Client: Which surface of the target does this binder cover? The target is the replication restart DNA helicase PriA from Paenibacillus, and the binder is a 65-residue minibinder.

Target sequence: MKRFEDEGAYKYSYYAVLHRGERIDVKCPECGEHAYIECANGKVQWRCSKCYAQAVKEEDYEYTGRGYCAVCERRISVEVTDKKQISHPLVHVTCPHCGAVNQAEMHKRPTSRGYYREIQNGRDPLFDLELYFLDHARGKQIWAVNREHLNYLIAYVSADLRVKSGGKMIKTASHSIPAYIKDAKNRETVTRVLSKMQHNF

Starting binder: SSNNVFRSKEGARGFMLQTIKNYFSEDKEIYKKAMKLLREIMKKSDKMTIDEIFNLFLDELEKIQ

Co-folded model of the target and the binder:
Amino acid sequence: MKRFEDEGAYKYSYYAVLHRGERIDVKCPECGEHAYIECANGKVQWRCSKCYAQAVKEEDYEYTGRGYCAVCERRISVEVTDKKQISHPLVHVTCPHCGAVNQAEMHKRPTSRGYYREIQNGRDPLFDLELYFLDHARGKQIWAVNREHLNYLIAYVSADLRVKSGGKMIKTASHSIPAYIKDAKNRETVTRVLSKMQHNF
Amino acid sequence: SSNNVFRSKEGARGFMLQTIKNYFSEDKEIYKKAMKLLREIMKKSDKMTIDEIFNLFLDELEKIQ
């Protein structure tokens, strides 16, 4: 077994992978075959490798009414949720400081809310697509975001099996690899499942 | 680079903070080092692109153990 230098599982987080220009492998929502998510030219999109279905991530926007209160002269920046008003350049808002109703300037910007979310329930945070490398061992999900992440997990588990016979492991992060994958009594089963995913695709 | 998924420097900061909480919070001293790194990067971020900020963060995290 090769020596494993663990440079950090955090490098396989969803946004770190996309930032490097690498792909997230998912199941196509139309045909169930292989698809991938990528970021190119600042746009995040998915494409199916087989049926060529695709979509670009739609922008989520925030709307605020901004200005200065005519009564208390304090700055106003109030979220506008009324969809009927978002197409207008002006909006009536209540000053959060004094309660006076003001006419404020409508501002529209892309939201950053939720952009730091990670894979949950085997699904990506932007399109809610199921990961391509997703399986189960002992009732727990085992997954990888792409083939490189899968290879990393296999190398980690294999090195841990060899190092534990005589060596010390240094963990890089508390949440990057689930405890049941790291548990010695699960390693044979986990290794088998990971290897199956590696060879089948 | 052209592959940047972040909408703003604030968005990138949110991701970096979440990364620290998810991957570097097991040891209190490691957490302190990671948070100090984030603060130092953000102090000079006006002179940096989002790509530069994020790449520096990832490179420096590799050194924190």

Consultant: It covers a helical stretch presenting the target's Y10, Y15 and H19, along with nearby strands and loops. All structures and effects of sequence changes here are computed predictions, not measurements.

Client: What does N4F do in the binder's N-terminal loop?

Consultant: N4 only grazes the target's H19, C39 and G42. Computed binding goes down. The new ring rests on target G42, but binder L58 loses a backbone hydrogen bond to target Y10, which may outweigh that gain.

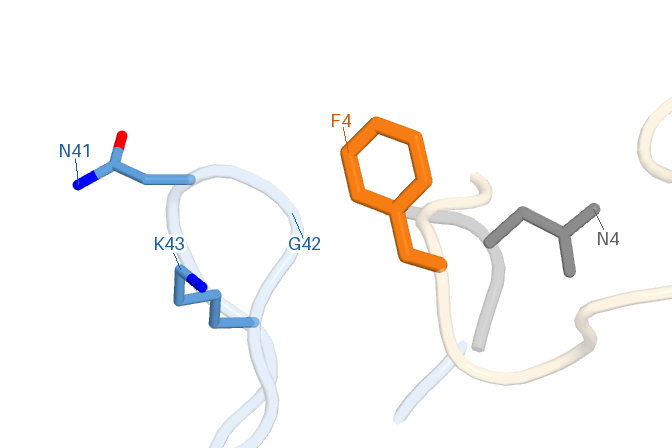
N4F beside target N41, G42 and K43, with the old side chain gray, the new one orange and target residues blue. Here and below, any dashes link polar atoms that lie close in one sampled model; some don't hold up in repeat predictions, and the text doesn't count them.

Client: And S2F together with N4F?

Consultant: S2, in the same loop, makes a backbone hydrogen bond with target G42. The pair is predicted to impair binding. The variant cannot be placed reliably on the target, so contacts offer no explanation.

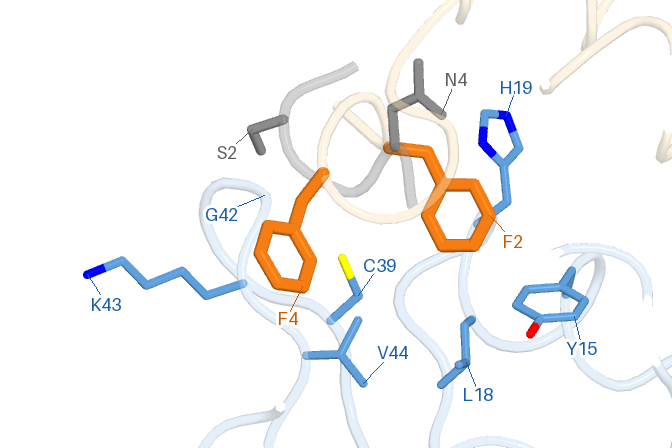
S2F and N4F near target Y15, H19, C39 and G42.

Client: What about F24V?

Consultant: F24, in the loop after the binder's first helix, lies against target Y10. Valine is expected to hurt. It merely brushes target H175 and is probably too short to reach Y10. Binder F15 also loses contact with target Y116.

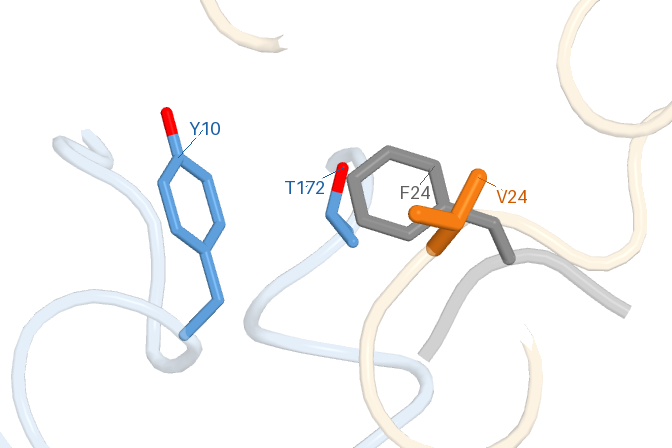
F24V with target Y10 and T172.

Client: How does L61F fare?

Consultant: L61 meets target Y10 from the binder's third helix. With phenylalanine, computed binding drops, and no dependable arrangement of the complex emerges. A rigid ring may fit poorly in the space leucine fills.

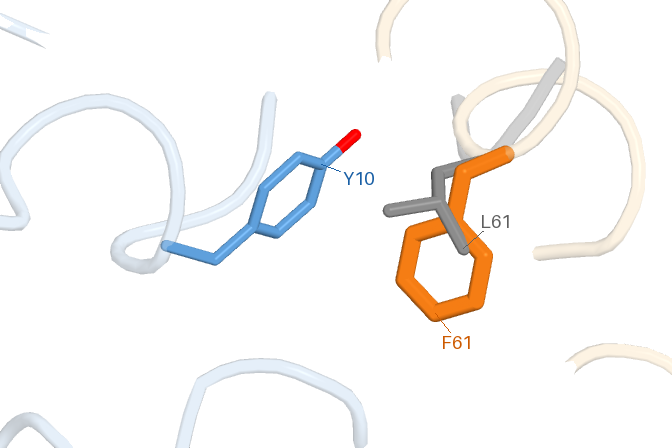
L61F beside target Y10.

Client: What happens with F15D?

Consultant: F15, in the first helix, packs against target Y15 and Y116. The substitution is predicted to impair binding. Aspartate keeps only the Y15 contact, and a small charged group is probably a poor partner for these aromatic rings.

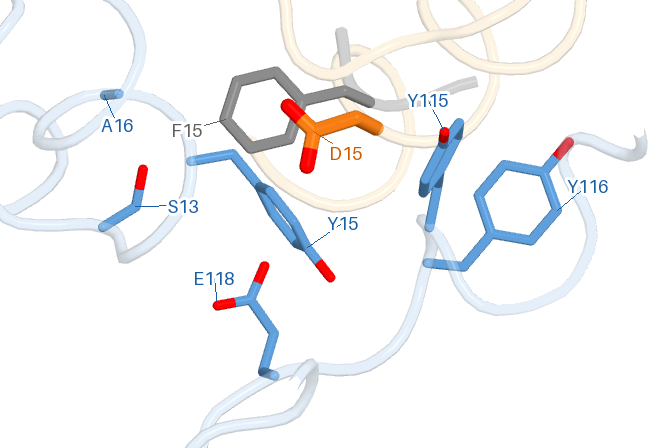
F15D among target S13, Y15, Y116 and E118.

Client: And Y23N, further along that helix?

Consultant: Y23 nestles against target A9, Y10, S13 and S176. Computed binding falls. Asparagine still touches Y10 and hydrogen-bonds to S176, but gives up A9 and S13, suggesting that the ring's broad coverage is worth more than the new bond.

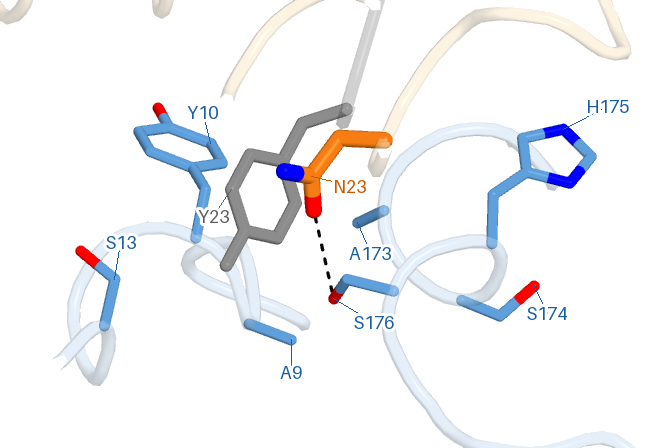
Y23N among target A9, Y10, S13 and S176.

Client: What does F24L do?

Consultant: It replaces the binder ring lying on target Y10 with a branched hydrophobic chain, and is expected to hurt. Leucine finds no lasting contact. As with valine, hydrophobicity alone seems insufficient without phenylalanine's reach and flat face.

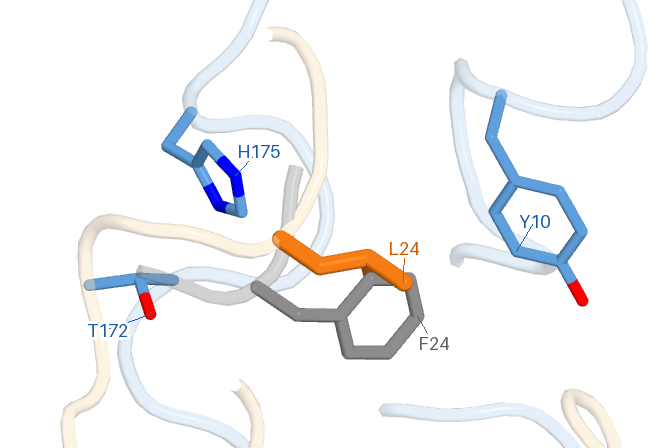
F24L with target Y10, T172 and H175.

Client: Suppose F24I is combined with D51K?

Consultant: F24 touches target Y10, while D51, in the third helix, touches target H19. Computed binding goes down sharply, and the binder's placement becomes uncertain. Losing the ring, reversing the charge or both could be responsible. The starting design remains the running best.

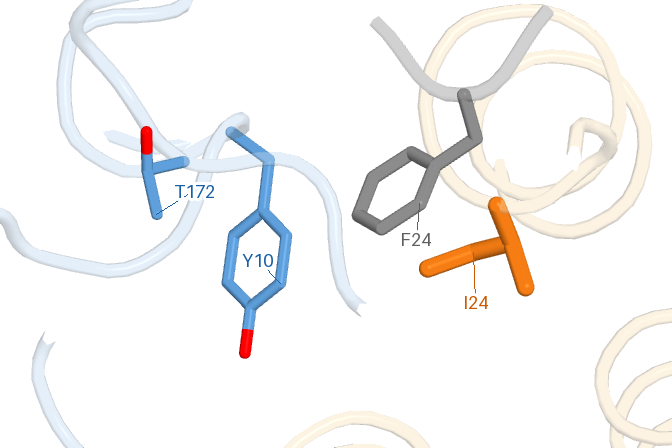
F24I beside target Y10 and T172.

Client: What about F54Y?

Consultant: F54, in the third helix, sits against target A16 and H19. Tyrosine is predicted to improve binding, and this variant becomes the running best. Y54 stays on H19, which now also meets binder N3, V5 and F6, though it loses its hydrogen bond with binder N55. The benefit may come from the loop settling around that histidine, since the added hydroxyl shows no bond to the target.

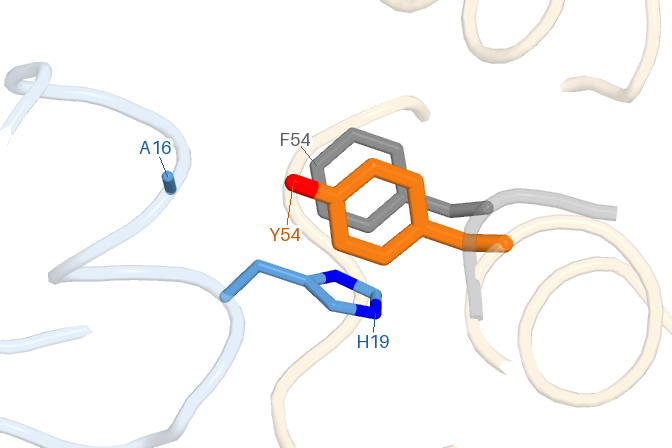
F54Y with target A16 and H19.

Client: On that background, what do N4S and S8D do?

Consultant: In the binder's N-terminal loop, N4 now leans on target H19, and S8 has no consistent partner. Computed binding goes up, so both are carried forward. D8 hydrogen-bonds to target S112, S4 just skims target G42, and binder N3 pairs its backbone with that glycine. The loop may be better anchored at both ends, though neither substitution can be credited alone.

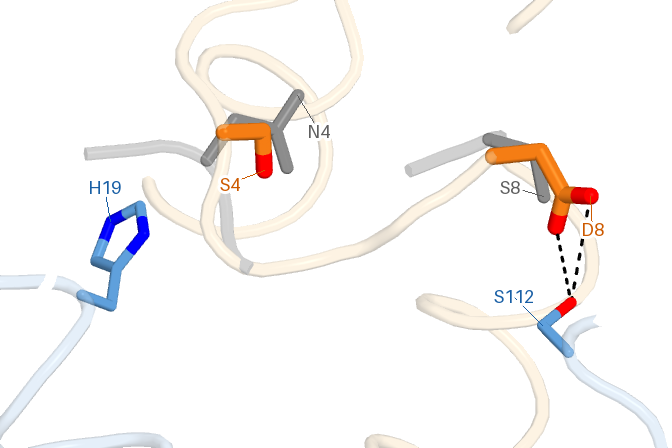
N4S and S8D with target H19 and S112.

Client: What if Y54F now restores the phenylalanine?

Consultant: Y54 rests on target H19. Computed binding is essentially unchanged, and the running best keeps tyrosine. Phenylalanine touches the same histidine, so the hydroxyl's value apparently depends on the surrounding sequence.

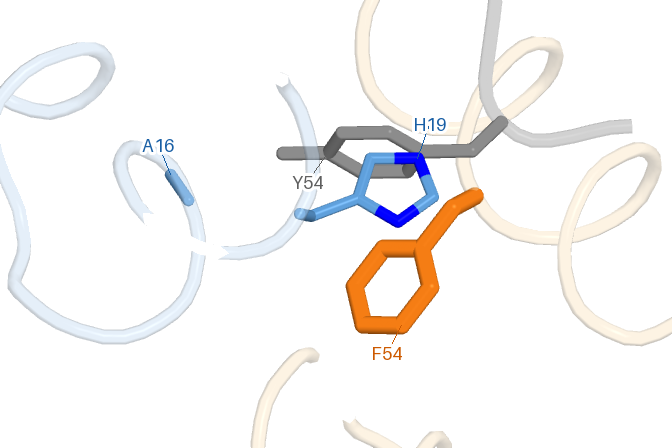
Y54F with target A16 and H19.

Client: How about V5M with E62D?

Consultant: V5, in the N-terminal loop, fits among target Y15, L18, H19 and C39. E62, in the third helix, forms a salt bridge with target K11 and a backbone hydrogen bond with target K164. Together the substitutions are expected to hurt badly. M5 keeps the same neighbors, and D62 keeps both bonds while adding one to target Y10. However, binder F6 loses target Y15 and Y116, so the longer methionine may displace the loop.

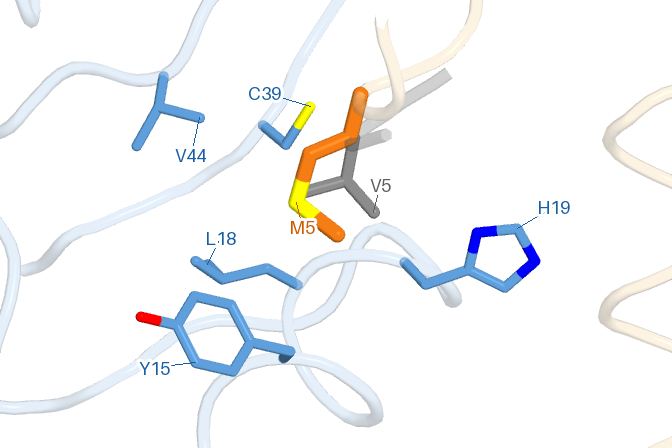
V5M among target Y15, L18, H19, C39 and V44.

Client: And S4Y with R7L in that loop?

Consultant: S4 hardly reaches target G42, whereas R7 makes a salt bridge with target E59, lies along P110, T111 and S112, and has a backbone hydrogen bond with Y116. The pair is predicted to impair binding severely. The binder shifts, with Y4 on target H19 and L7 touching only target S112. Losing the salt bridge is a plausible cause, but the bulky tyrosine may contribute.

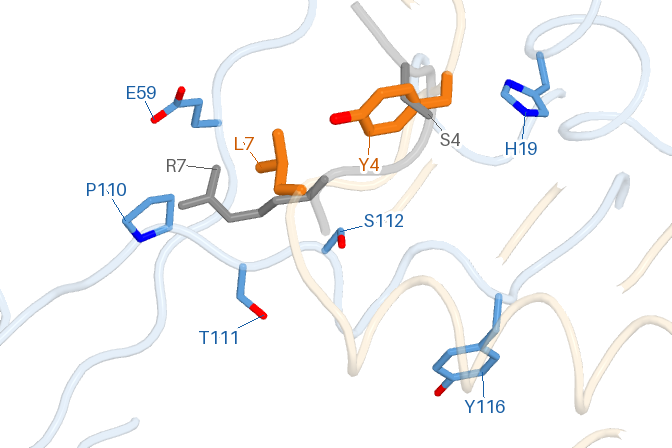
R7L and S4Y with target H19, E59, S112 and Y116.

Client: What does L61E do?

Consultant: It puts a charge where the binder's leucine meets target Y10. Computed binding falls steeply, leaving no trustworthy picture of the complex. Burying a carboxylate against that ring would probably be costly.

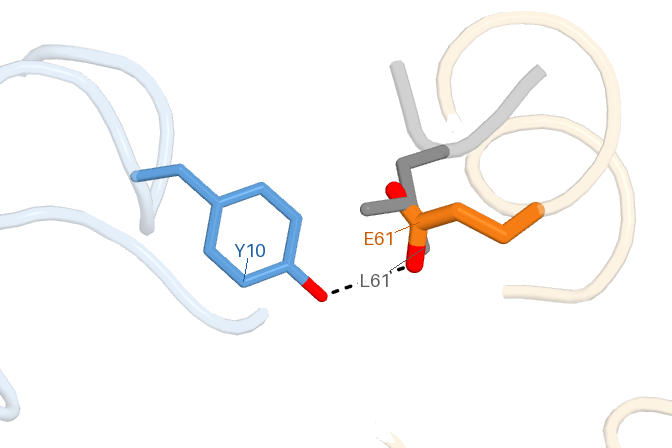
L61E beside target Y10.

Client: What about E62D alone?

Consultant: E62 has its salt bridge with target K11 and its backbone bond with target K164. Shortening it is expected to help, and D62 joins the running best. It retains both interactions and adds side-chain and backbone hydrogen bonds with target Y10, perhaps because the shorter acid fits more snugly. Elsewhere, binder E10 gains a salt bridge with target R113. This points to V5M as the likely liability in the earlier pair.

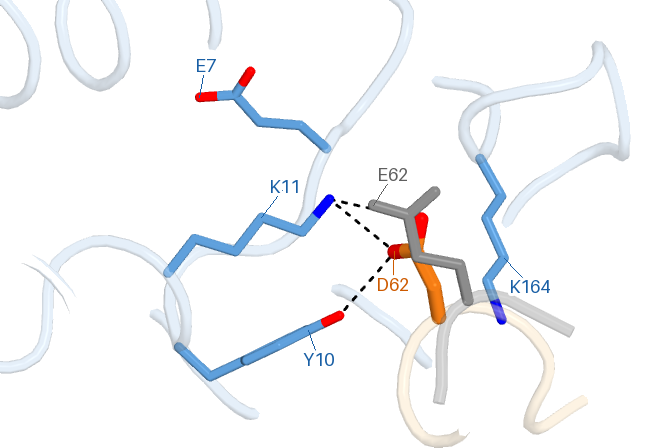
E62D with target E7, Y10, K11 and K164.

Client: How does Y54F fare alongside Q65N?

Consultant: Y54 now contacts target A16 and H19, while Q65, the binder's last residue, grazes target K164 and K168. Computed binding goes down. F54 keeps both partners, and N65 lightly touches target T172. Binder N3 and V5 lose some contacts, as with Y54F before, but that variant held level, so the cause is unclear.

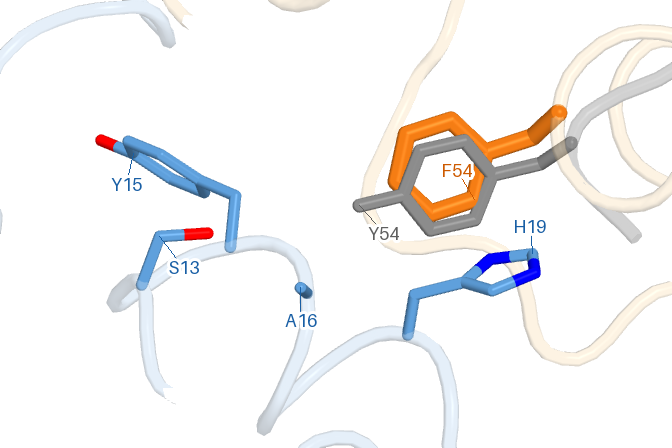
Y54F with target S13, Y15, A16 and H19.

Client: And E10Q with I64W?

Consultant: E10, in the first helix, pairs with target R113, and I64, in the binder's tail, has a backbone hydrogen bond with target K164. This variant is predicted to impair binding greatly. The binder moves, Q10 only brushes target S112, and W64 finds no stable partner. Either the lost charge pair or the added bulk could explain it.

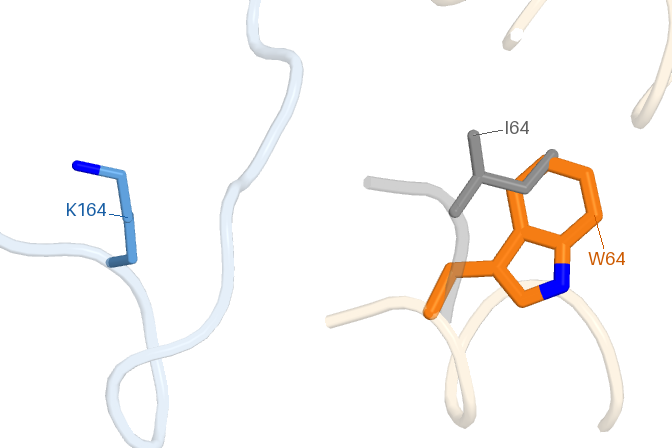
I64W beside target K164.

Client: What happens with E26G?

Consultant: E26, in the loop after the first helix, leans on target H175. Glycine is expected to hurt considerably. That contact disappears, and distant binder residues N3, F6 and R7 lose interactions too. Extra backbone flexibility may unsettle how the whole binder sits.

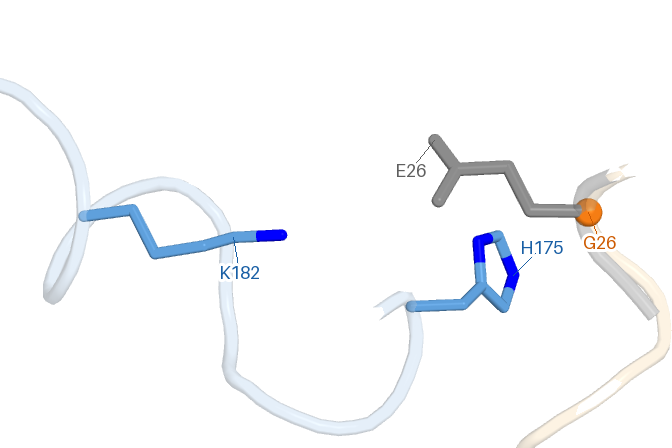
E26G with target H175 and K182.

Client: Which design is best overall?

Consultant: The one carrying N4S, S8D, F54Y and E62D. Its computed binding is far above that of the start, and its interface is predicted with confidence.

Final binder: SSNSVFRDKEGARGFMLQTIKNYFSEDKEIYKKAMKLLREIMKKSDKMTIDEIYNLFLDELDKIQ

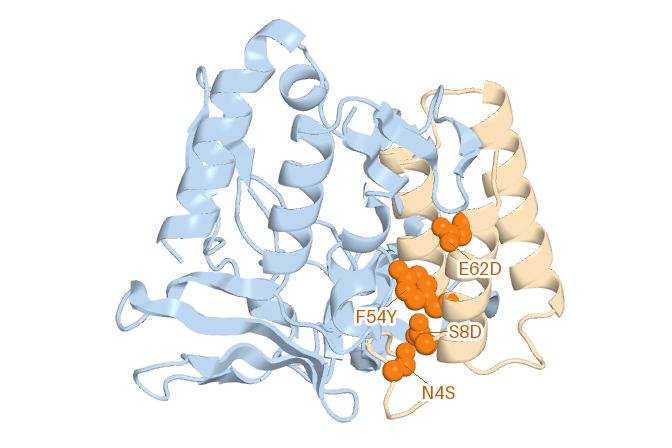
The whole final complex, with the target pale blue, the binder pale orange and the side chains from N4S, S8D, F54Y and E62D as orange spheres.

Client: So what does this target want from a binder?

Consultant: The predictions favor enclosing target Y10 with aromatic rings at binder positions 23 and 24 and leucines at 58 and 61. Beside them, aspartate at 62 bonds to both Y10 and K11 of the target. Binder F6 and F15 cover target Y15 and Y116, while compact V5 and an aromatic ring at 54 meet target H19, with tyrosine matching or exceeding phenylalanine.

Around that core, they favor complementary polar groups: binder R7 with target E59, binder D8 with target S112, and binder E10 with target R113, although each is changed only alongside another substitution. They also favor keeping binder E26 against target H175, and a small residue at binder position 4.

On the binder, the predictions argue against smaller replacements for the rings at 15, 23 and 24, an acid at 15 or 61, phenylalanine at 4 or 61, glycine at 26 and, probably, methionine at 5.